The starting design is an 82-residue minibinder that rests its first two helices, and the loop between them, against the RlpA-like double-psi beta-barrel domain-containing protein of Lentinus brumalis.

Target sequence: MRCYTLFFAVISAATFGCAQTISGGDATFHSSGLGSCGKSYSDADFVVAVDHATMSKYAGTITDPMRNPLCGRQMVITSPDNKVITVTVEDTCVTCSVGSVDLTRGAFQALAPLSVGIIHGISWTLV

Starting design: QELIYLIYLFFLKLDVEVSENQLKKAKAIIKYFKDEPELYKKANEFYEAAKKYLETGDEKEYEKKKKEFEKVMEKVIERLEQ

The two are predicted to dock like this:
Amino acid sequence: MRCYTLFFAVISAATFGCAQTISGGDATFHSSGLGSCGKSYSDADFVVAVDHATMSKYAGTITDPMRNPLCGRQMVITSPDNKVITVTVEDTCVTCSVGSVDLTRGAFQALAPLSVGIIHGISWTLV
Amino acid sequence: QELIYLIYLFFLKLDVEVSENQLKKAKAIIKYFKDEPELYKKANEFYEAAKKYLETGDEKEYEKKKKEFEKVMEKVIERLEQ
């Protein structure tokens, strides 16, 4: 877990939240369109739909999906063969298991050919 | 209530590319509409039309059931926002 504190940031920047790496999930791809964060995205955008359980955890008591604190945040995804991409959270994956993500085709293709279908054993960290 | 809206967004994106895997996902999540009987009915009809489209290419029935589902869903969302 990577944490940035106000003590270190007093020299140069604001306090950052703790980074947590989530491992063991799957990455799939999906069709683009209107996301739960309220923004429409295309297949070429590097966008991620995060599993509903994780989205709900960050929402806490917030019930409006467009107000979810994850909306607009960046996520770094590492494949099991150590390819790395950065994507923006713009959607919720209602069908994903905890720790799994659903990517735009453009983002998925940066990790593996679409013919692979599912990448097992990814890890990700929120930025 | 937000869950119903999230599932609606999933069904909107189903239209772009219908596959066996997406149909399995759609079937698994229709149960969340049980408390909205007309929505539940139209979601199942849309699912069946999508399945038939994948098997036979019957685009007309698919588009018809998609529009019917979207209309009912919009009414449900408007009611829940009151």
């Amino acid at each position: 877990m990577r944490c940035y504190t106000l003590f270190f940031a007093v020299i140069s920047a604001a306090t950052f939240g703790c980074a947590q790496t989530i491992s063991g999930g799957d990455a799939t791809f999906h069709s683009s369109g209107l996301g739960s964060c309220g923004k429409s995205y295309s297949d070429a955008d590097f966008v991620v739909a995060v599993d509903h359980a994780t989205m709900s955890k960050y929402a806490g008591t917030i019930t409006d999906p467009m107000r979810n604190p994850l909306c607009g945040r960046q996520m770094v995804i590492t494949s099991p063969d150590n390819k790395v991409i950065t994507v923006t959270v713009e959607d919720t994956c209602v069908t994903c298991s905890v720790g799994s993500v659903d990517l735009t085709r453009g983002a998925f293709q940066a990790l593996a050919p679409l013919s692979v279908g599912i990448i097992h054993g990814i890890s990700w960290t929120l930025v | 209530q937000e869950l119903i809206y999230l599932i609606y967004l999933f069904f909107l994106k189903l239209d772009v590319e219908v596959s066996e895997n997406q149909l399995k996902k759609a079937k698994a999540i229709i149960k969340y509409f049980k408390d909205e009987p007309e929505l539940y009915k139209k979601a199942n009809e849309f699912y069946e039309a999508a399945k038939k489209y994948l098997e036979t290419g019957d685009e007309k029935e698919y588009e018809k059931k998609k529009k019917e589902f979207e209309k009912v869903m919009e009414k449900v969302i408007e009611r829940l926002e009151q």

Along the binder's first helix, Tyr5 meets target Pro65, Leu6 meets Thr92 and Val94, and Leu9 meets Leu34 and Ser36. Binder Lys13 lies along target Ser31, Ser32 and Gly33, hydrogen-bonds to the Leu34 backbone and forms a salt bridge with Asp91. In the loop, Val16 touches target Ser31 and Glu17 pairs with Arg105. From the second helix, Lys25 reaches target Thr95 and Ile29 reaches Val94.

All structures and binding changes here come from a computational model that assesses predicted interfaces, not from measurement. Each variant changes the template, meaning the best design so far, and is compared with it.

## Variant 1: Tyr5Ile

Binder Tyr5 rests against target Pro65. How is predicted binding affected by Tyr5Ile?

Prediction: Negatively. The model cannot place the variant reliably on the target. Aromatic rings often stack well against proline, and a short, branched isoleucine probably cannot reproduce that fit. The starting design remains the template.

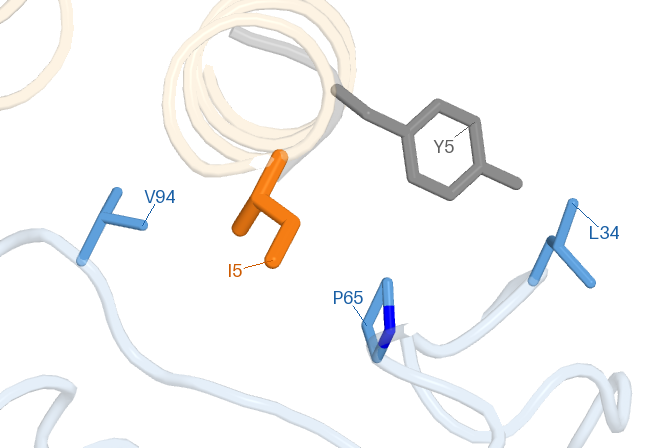
Tyr5Ile is laid onto the template's pose near Leu34, Pro65 and Val94, with the old side chain gray, the new one orange and target residues blue. The close-ups each come from a single predicted structure, whose polar contacts are dashed; a bond that most other predictions lack is treated as absent in the text.

## Variant 2: Leu9Ala and Val16Ile

Binder Leu9 contacts target Leu34 and Ser36, while Val16 contacts Ser31. Say we introduce Leu9Ala and Val16Ile. Should we expect a gain, a loss or no real change in binding?

Prediction: A large loss, with no dependable binding position. Alanine removes most of the greasy surface facing target Leu34, which is a plausible cause, but Val16Ile may contribute too. Neither change is kept.

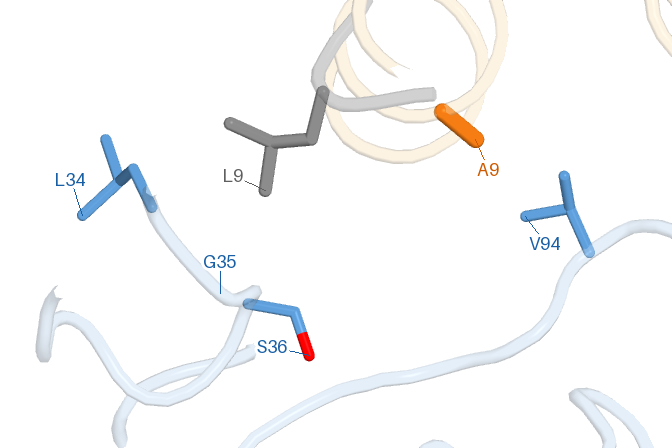
Leu9Ala is laid onto the template's pose beside target Leu34, Ser36 and Val94.

## Variant 3: Leu3Glu

Binder Leu3 only grazes target His52 and Val94. Does Leu3Glu make this a weaker binder in the model?

Prediction: Yes, weaker, and its placement becomes uncertain. So light a contact does not fully explain the result, though a charged carboxylate may be unwelcome near hydrophobic Val94. Leu3 stays.

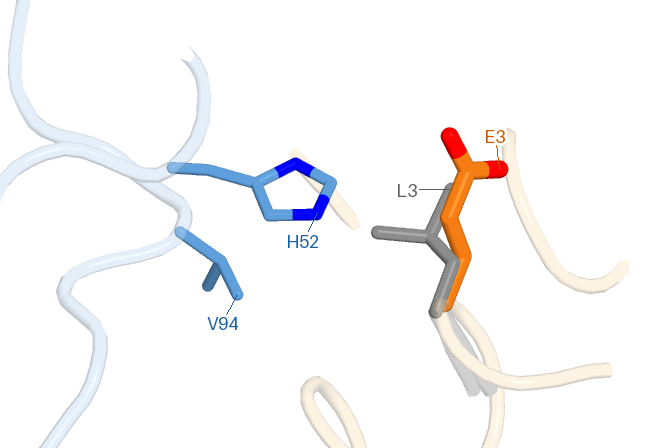
Leu3Glu is shown with target His52 and Val94.

## Variant 4: Ile7Ala and Glu17Leu

Binder Ile7 brushes target Val94, and Glu17 forms a salt bridge with Arg105. Is modelled binding impaired by Ile7Ala with Glu17Leu?

Prediction: No, it is roughly preserved, but the binder sits differently. Ala7 has no consistent partner, and Leu17 lies against target Leu34. That hydrophobic contact may offset the missing salt bridge, although the new pose makes either change hard to judge. The template is unchanged.

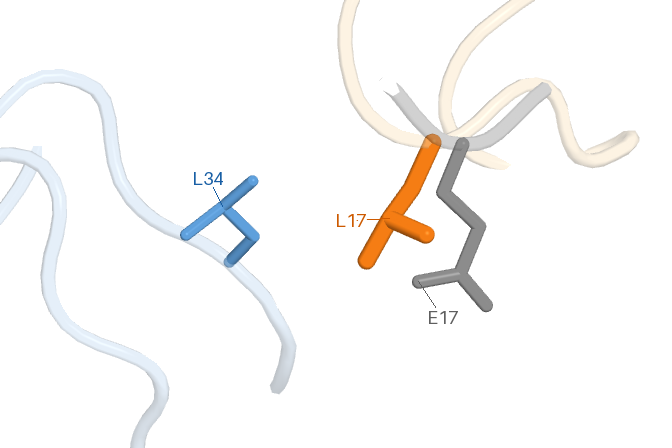
Glu17Leu is shown near target Leu34, with the old binder laid onto the new pose.

## Variant 5: Leu9Gly

Binder Leu9 sits against target Leu34 and Ser36. What does Leu9Gly alone do to predicted binding?

Prediction: It weakens it greatly, and no clear pose emerges. Glycine offers no side chain to cover this patch and also tends to loosen a helix, so both effects may be at work. The change is dropped.

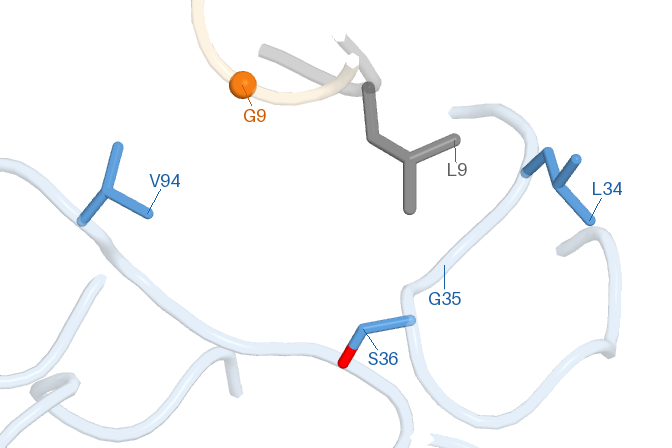
Leu9Gly is laid onto the template's pose near target Leu34, Gly35 and Ser36.

## Variant 6: Leu3Gly and Leu9Met

Binder Leu3 lightly touches target His52 and Val94, and Leu9 covers Leu34 and Ser36. Suppose we make Leu3Gly and Leu9Met. Does computed binding rise, fall or hold?

Prediction: It falls sharply, and the model is unsure where the binder goes. Methionine is hydrophobic but more flexible than leucine, while glycine may fray the start of the helix. Their effects cannot be separated, and both are discarded.

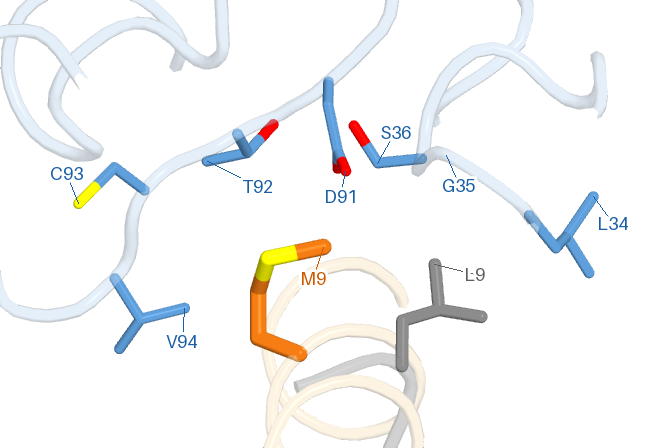
Leu9Met is shown among target Leu34, Ser36, Thr92 and Val94.

## Variant 7: Ile7His

Binder Ile7 makes only glancing contact with target Val94. Is the binder expected to be weaker with Ile7His?

Prediction: Yes, weaker, with no settled placement. The light contact says little about why. Since alanine was tolerated here in variant 4, albeit with a second change and another pose, adding a polar ring may matter more than losing isoleucine. The template stands.

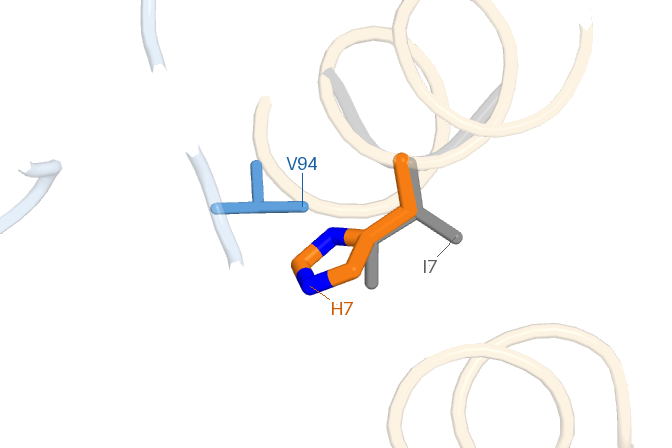
Ile7His is shown beside target Val94.

## Variant 8: Tyr5Phe

Binder Tyr5 leans on target Pro65. Does Tyr5Phe, which removes only the hydroxyl, impair predicted binding?

Prediction: Yes, severely, and the arrangement of the complex becomes doubtful. An aromatic ring alone is evidently not enough. The hydroxyl may matter, but tyrosine shows no hydrogen bond to the target, so the contacts leave this loss unexplained. Tyr5 is retained.

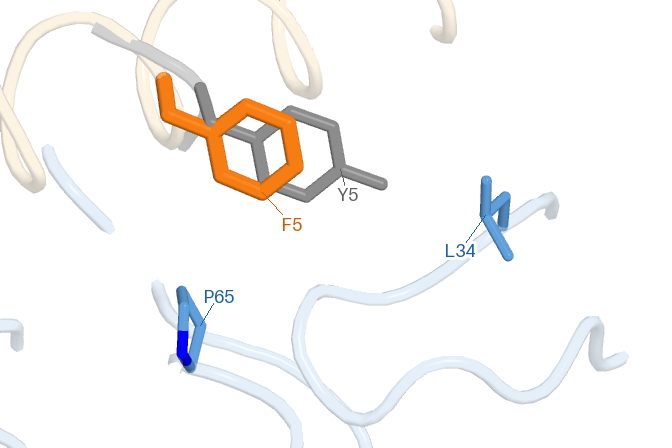
Tyr5Phe is shown with target Leu34 and Pro65.

## Variant 9: Tyr5Leu and Lys25Ala

Binder Tyr5 contacts target Pro65, and Lys25 lies against Thr95. How does modelled binding respond to Tyr5Leu with Lys25Ala?

Prediction: Very poorly, and no trustworthy pose is found. Earlier replacements suggest that losing tyrosine could be sufficient, though shortening Lys25 probably also removes a contact from the second helix. Neither change carries forward.

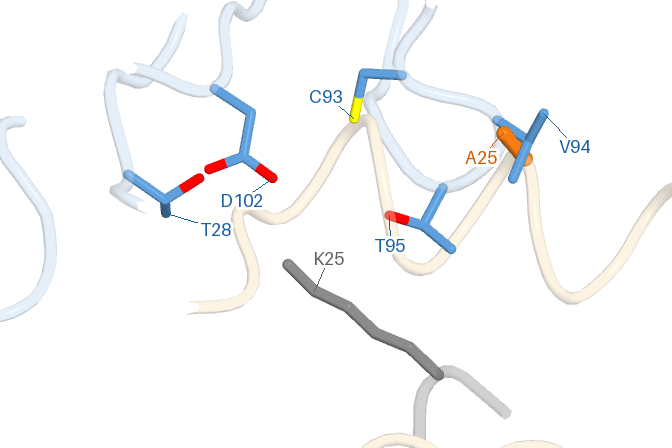
Lys25Ala is laid onto the template's pose near target Thr28, Thr95 and Asp102.

## Variant 10: Leu3Phe and Leu9Tyr

Binder Leu3 skims target His52 and Val94, while Leu9 meets Leu34 and Ser36. Say we put in Leu3Phe and Leu9Tyr. Is a gain, a loss or little change in binding expected?

Prediction: A loss, and the binder's position is unresolved. Two bulky rings may crowd a helix face that accommodates leucines, but neither can be singled out. The template keeps both leucines.

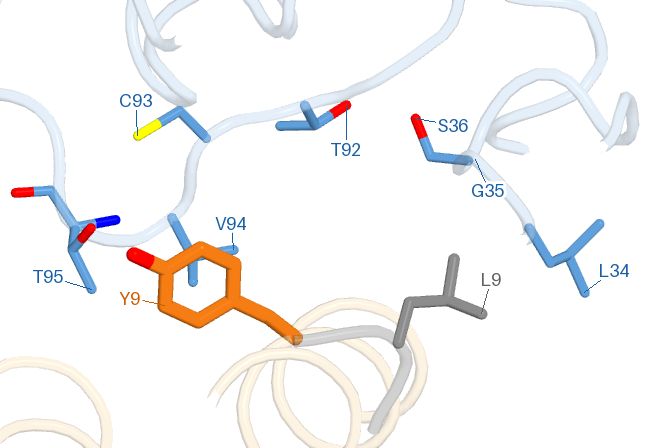
Leu9Tyr is laid onto the template's pose among target Leu34, Ser36, Thr92 and Val94.

## Variant 11: Tyr5Trp

The partner of binder Tyr5 is target Pro65. Does Tyr5Trp weaken predicted binding?

Prediction: Yes, it does, and the model cannot settle on a placement. Tryptophan offers both an aromatic surface and a hydrogen-bond donor, but in a larger and differently shaped group. The site seems to favor tyrosine's particular geometry, so Tyr5 stays.

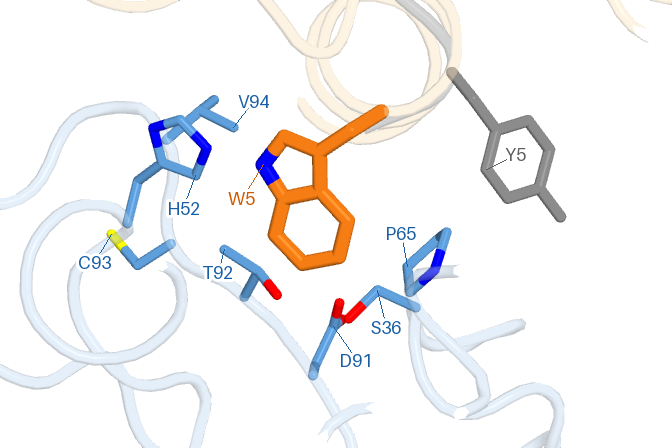
Tyr5Trp is laid onto the template's pose near target Ser36, His52, Pro65 and Thr92.

## Variant 12: Tyr5Asn

Binder Tyr5 again starts out against target Pro65. Is computed binding impaired by Tyr5Asn?

Prediction: Yes, impaired, with an uncertain pose. Asparagine is polar but short, and has little surface to lay against proline. Polarity alone apparently substitutes for tyrosine no better than a greasy chain does. The change is set aside.

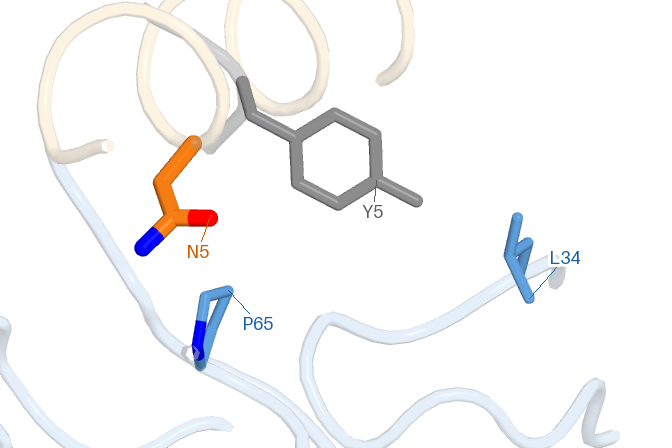
Tyr5Asn is laid onto the template's pose beside target Leu34 and Pro65.

## Variant 13: Leu9Val and Lys25Leu

Binder Leu9 touches target Leu34 and Ser36, and Lys25 touches Thr95. How is predicted binding affected by Leu9Val with Lys25Leu?

Prediction: Hardly at all, although the binder adopts another pose. Val9 now meets target Pro65, and Leu25 just grazes Val94. The pair seems to find an alternative hydrophobic fit, which does not show that valine can fill leucine's original place. The template is unchanged.

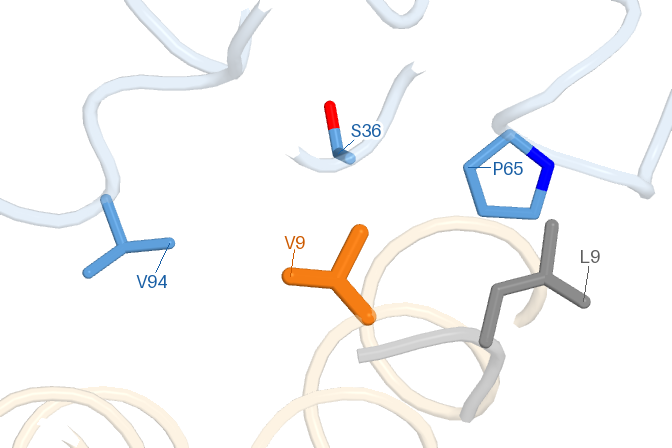
Leu9Val is shown near target Ser36, Pro65 and Val94, with the old binder laid onto the new pose.

## Variant 14: Phe10His

Binder Phe10 has a faint contact with target Val94. If we make Phe10His, should binding be expected to improve, decline or stay level?

Prediction: It declines, and the pose is no longer dependable. As at position 7, a polar ring may suit the surroundings of Val94 poorly, though such a faint contact offers only weak evidence. Phe10 remains.

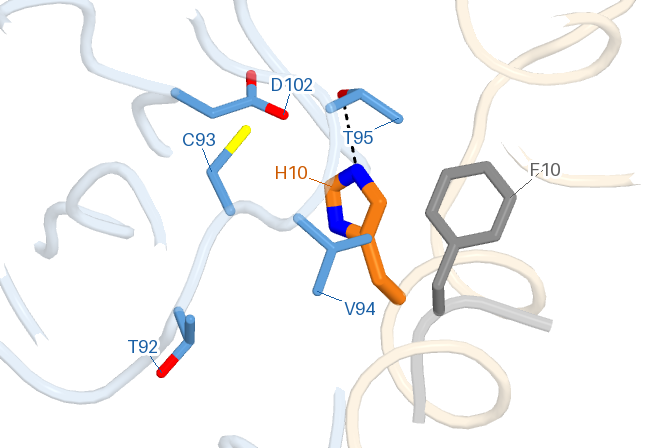
Phe10His is shown with target Thr92, Cys93, Val94 and Thr95.

## Variant 15: Leu6Ile

Binder Leu6 nestles against target Thr92 and Val94. Does Leu6Ile give a weaker binder in the model?

Prediction: No, binding is about the same. Ile6 keeps target Thr92 and meets Ser36 and Pro65 in place of Val94. Binder Leu3 now rests on His52 and Phe10 on Cys93 and Val94, while Glu17 loses its salt bridge with Arg105. These gains and losses probably balance, and the template keeps Leu6.

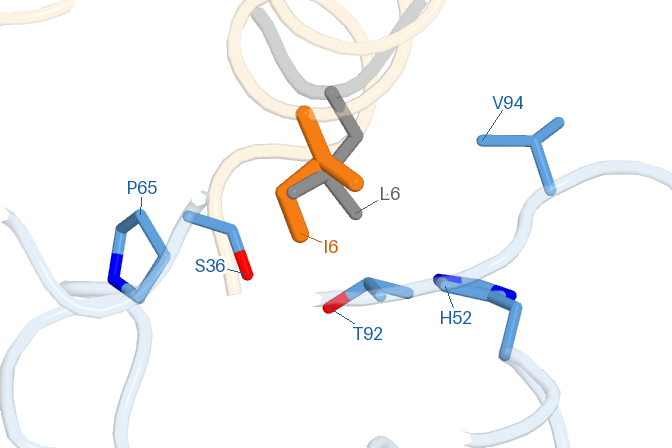
Leu6Ile is shown among target Ser36, Pro65, Thr92 and Val94.

## Variant 16: Ile7Tyr and Leu9Ala

Binder Ile7 sits at the edge of target Val94, and Leu9 contacts Leu34 and Ser36. Is predicted binding impaired by Ile7Tyr with Leu9Ala?

Prediction: Yes, heavily, with no reliable placement. This resembles variants 2 and 5, which also cut position 9 down to alanine or glycine. Lost cover over target Leu34 is a likely factor, but the part played by Tyr7 is unknown. Both changes are dropped.

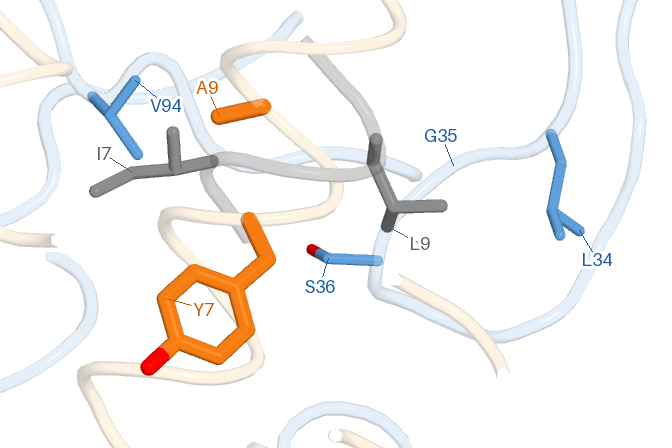
Leu9Ala and Ile7Tyr are laid onto the template's pose near target Leu34, Ser36 and Val94.

## Variant 17: Gln22Glu and Ile29Met

In the binder's second helix, Gln22 only brushes target Ser31, and Ile29 contacts Val94. What happens to modelled binding with Gln22Glu and Ile29Met?

Prediction: It improves greatly. Glu22 lies against target His30, hydrogen-bonds to both the backbone and side chain of Ser31, and forms a salt bridge with Arg105. Met29 spans target Val94 and Thr95. Elsewhere, binder Leu3 settles against Val94, Lys25 gains a hydrogen bond to Thr28, and Glu17 gives up its salt bridge with Arg105.

A carboxylate suits this cluster of hydrogen-bond donors and positive charge, while methionine's length plausibly extends the hydrophobic contact. Both may help, but neither is tested alone. This variant becomes the template.

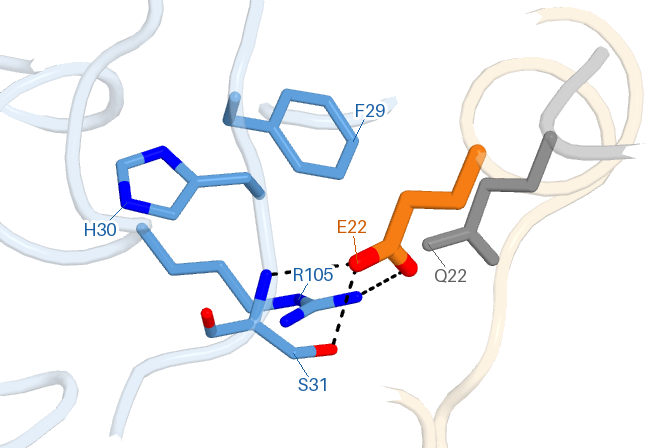
Gln22Glu is shown with target His30, Ser31 and Arg105.

## Variant 18: Glu22Lys and Ala28Ser

In the new template, binder Glu22 engages target His30, Ser31 and Arg105, while Ala28 has no regular target contact. Say we introduce Glu22Lys and Ala28Ser. Gain, loss or no real change in predicted binding?

Prediction: A large loss. Lys22 gives up the glutamate's contacts and puts a positive charge near target Arg105, and Ser28 still finds no regular partner. Binder Leu3 and Ile7 leave Val94. Glu2 picks up target Pro65 and Glu17 no longer sits near the like charge of target Asp43, but these do not compensate. Charge reversal is the likeliest cause, though Ala28Ser cannot be excluded. The template retains Glu22 and Ala28.

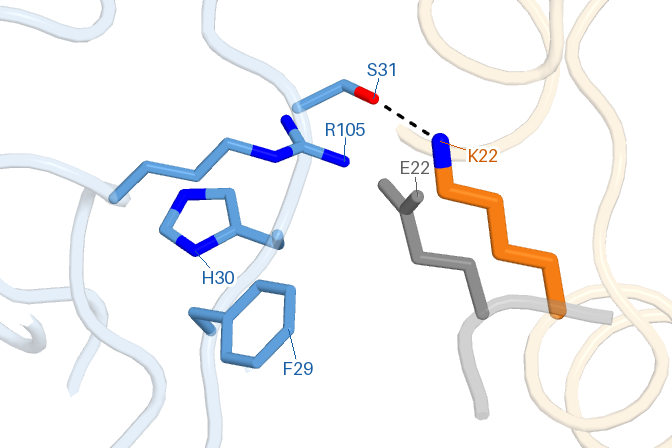
Glu22Lys is shown with target His30, Ser31 and Arg105.

## Variant 19: Glu17Asn

Binder Glu17 now hydrogen-bonds to target Arg105 through its backbone, while its negative side chain sits close to target Asp43. Does Glu17Asn make this a weaker binder in the model?

Prediction: No, a stronger one. Asn17 keeps the backbone hydrogen bond and removes the pairing of like charges. With Glu22 supplying the salt bridge to Arg105, a charge at position 17 probably costs more than it earns. This variant becomes the template.

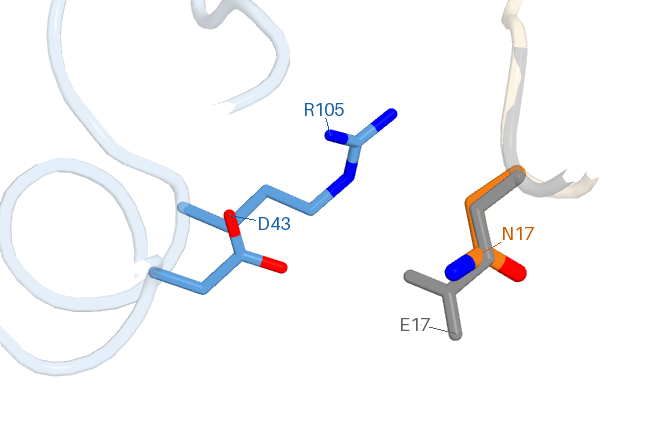
Glu17Asn is shown with target Asp43 and Arg105.

## The final design

The best design overall carries Glu17Asn, Gln22Glu and Ile29Met. It is predicted to bind far better than the starting design, and its interface is modelled with confidence.

Final design: QELIYLIYLFFLKLDVNVSENELKKAKAMIKYFKDEPELYKKANEFYEAAKKYLETGDEKEYEKKKKEFEKVMEKVIERLEQ

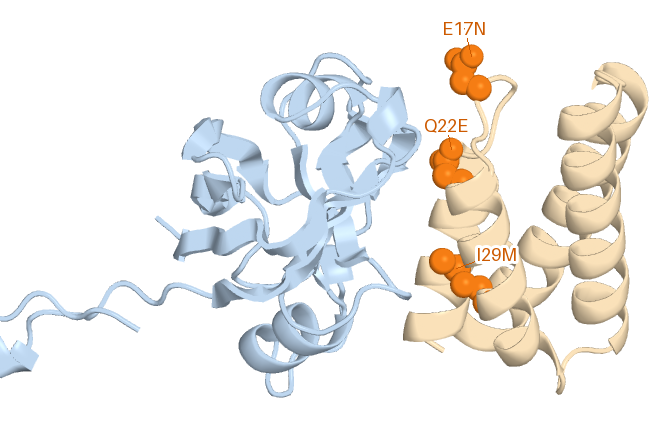
The whole final complex shows the target in pale blue and the binder in pale orange, with side chains that differ from the start as orange spheres.

## What this target wants

The predictions favor a largely hydrophobic first helix, with Tyr5 against target Pro65 and Leu9 over Leu34 and Ser36. Every replacement of Tyr5 fares worse, even phenylalanine. At position 9, only valine holds level, and only with a second change and a different pose. Binder Leu3, Leu6, Ile7 and Met29 gather around target Val94, and position 6 also accepts isoleucine.

The polar side of the predicted interface favors matched charges. Binder Glu22 engages target Ser31 and Arg105, while Lys25 hydrogen-bonds to Thr28 and forms a salt bridge with Asp102. Lys13, which is never varied, pairs with target Asp91 and the Leu34 backbone. Once Glu22 is present, neutral asparagine is preferred to glutamate at position 17.

The predictions argue against alanine or glycine at position 9, glutamate at 3 and histidine at 7 or 10. They also disfavor a positive side chain facing target Arg105 or a negative one beside target Asp43.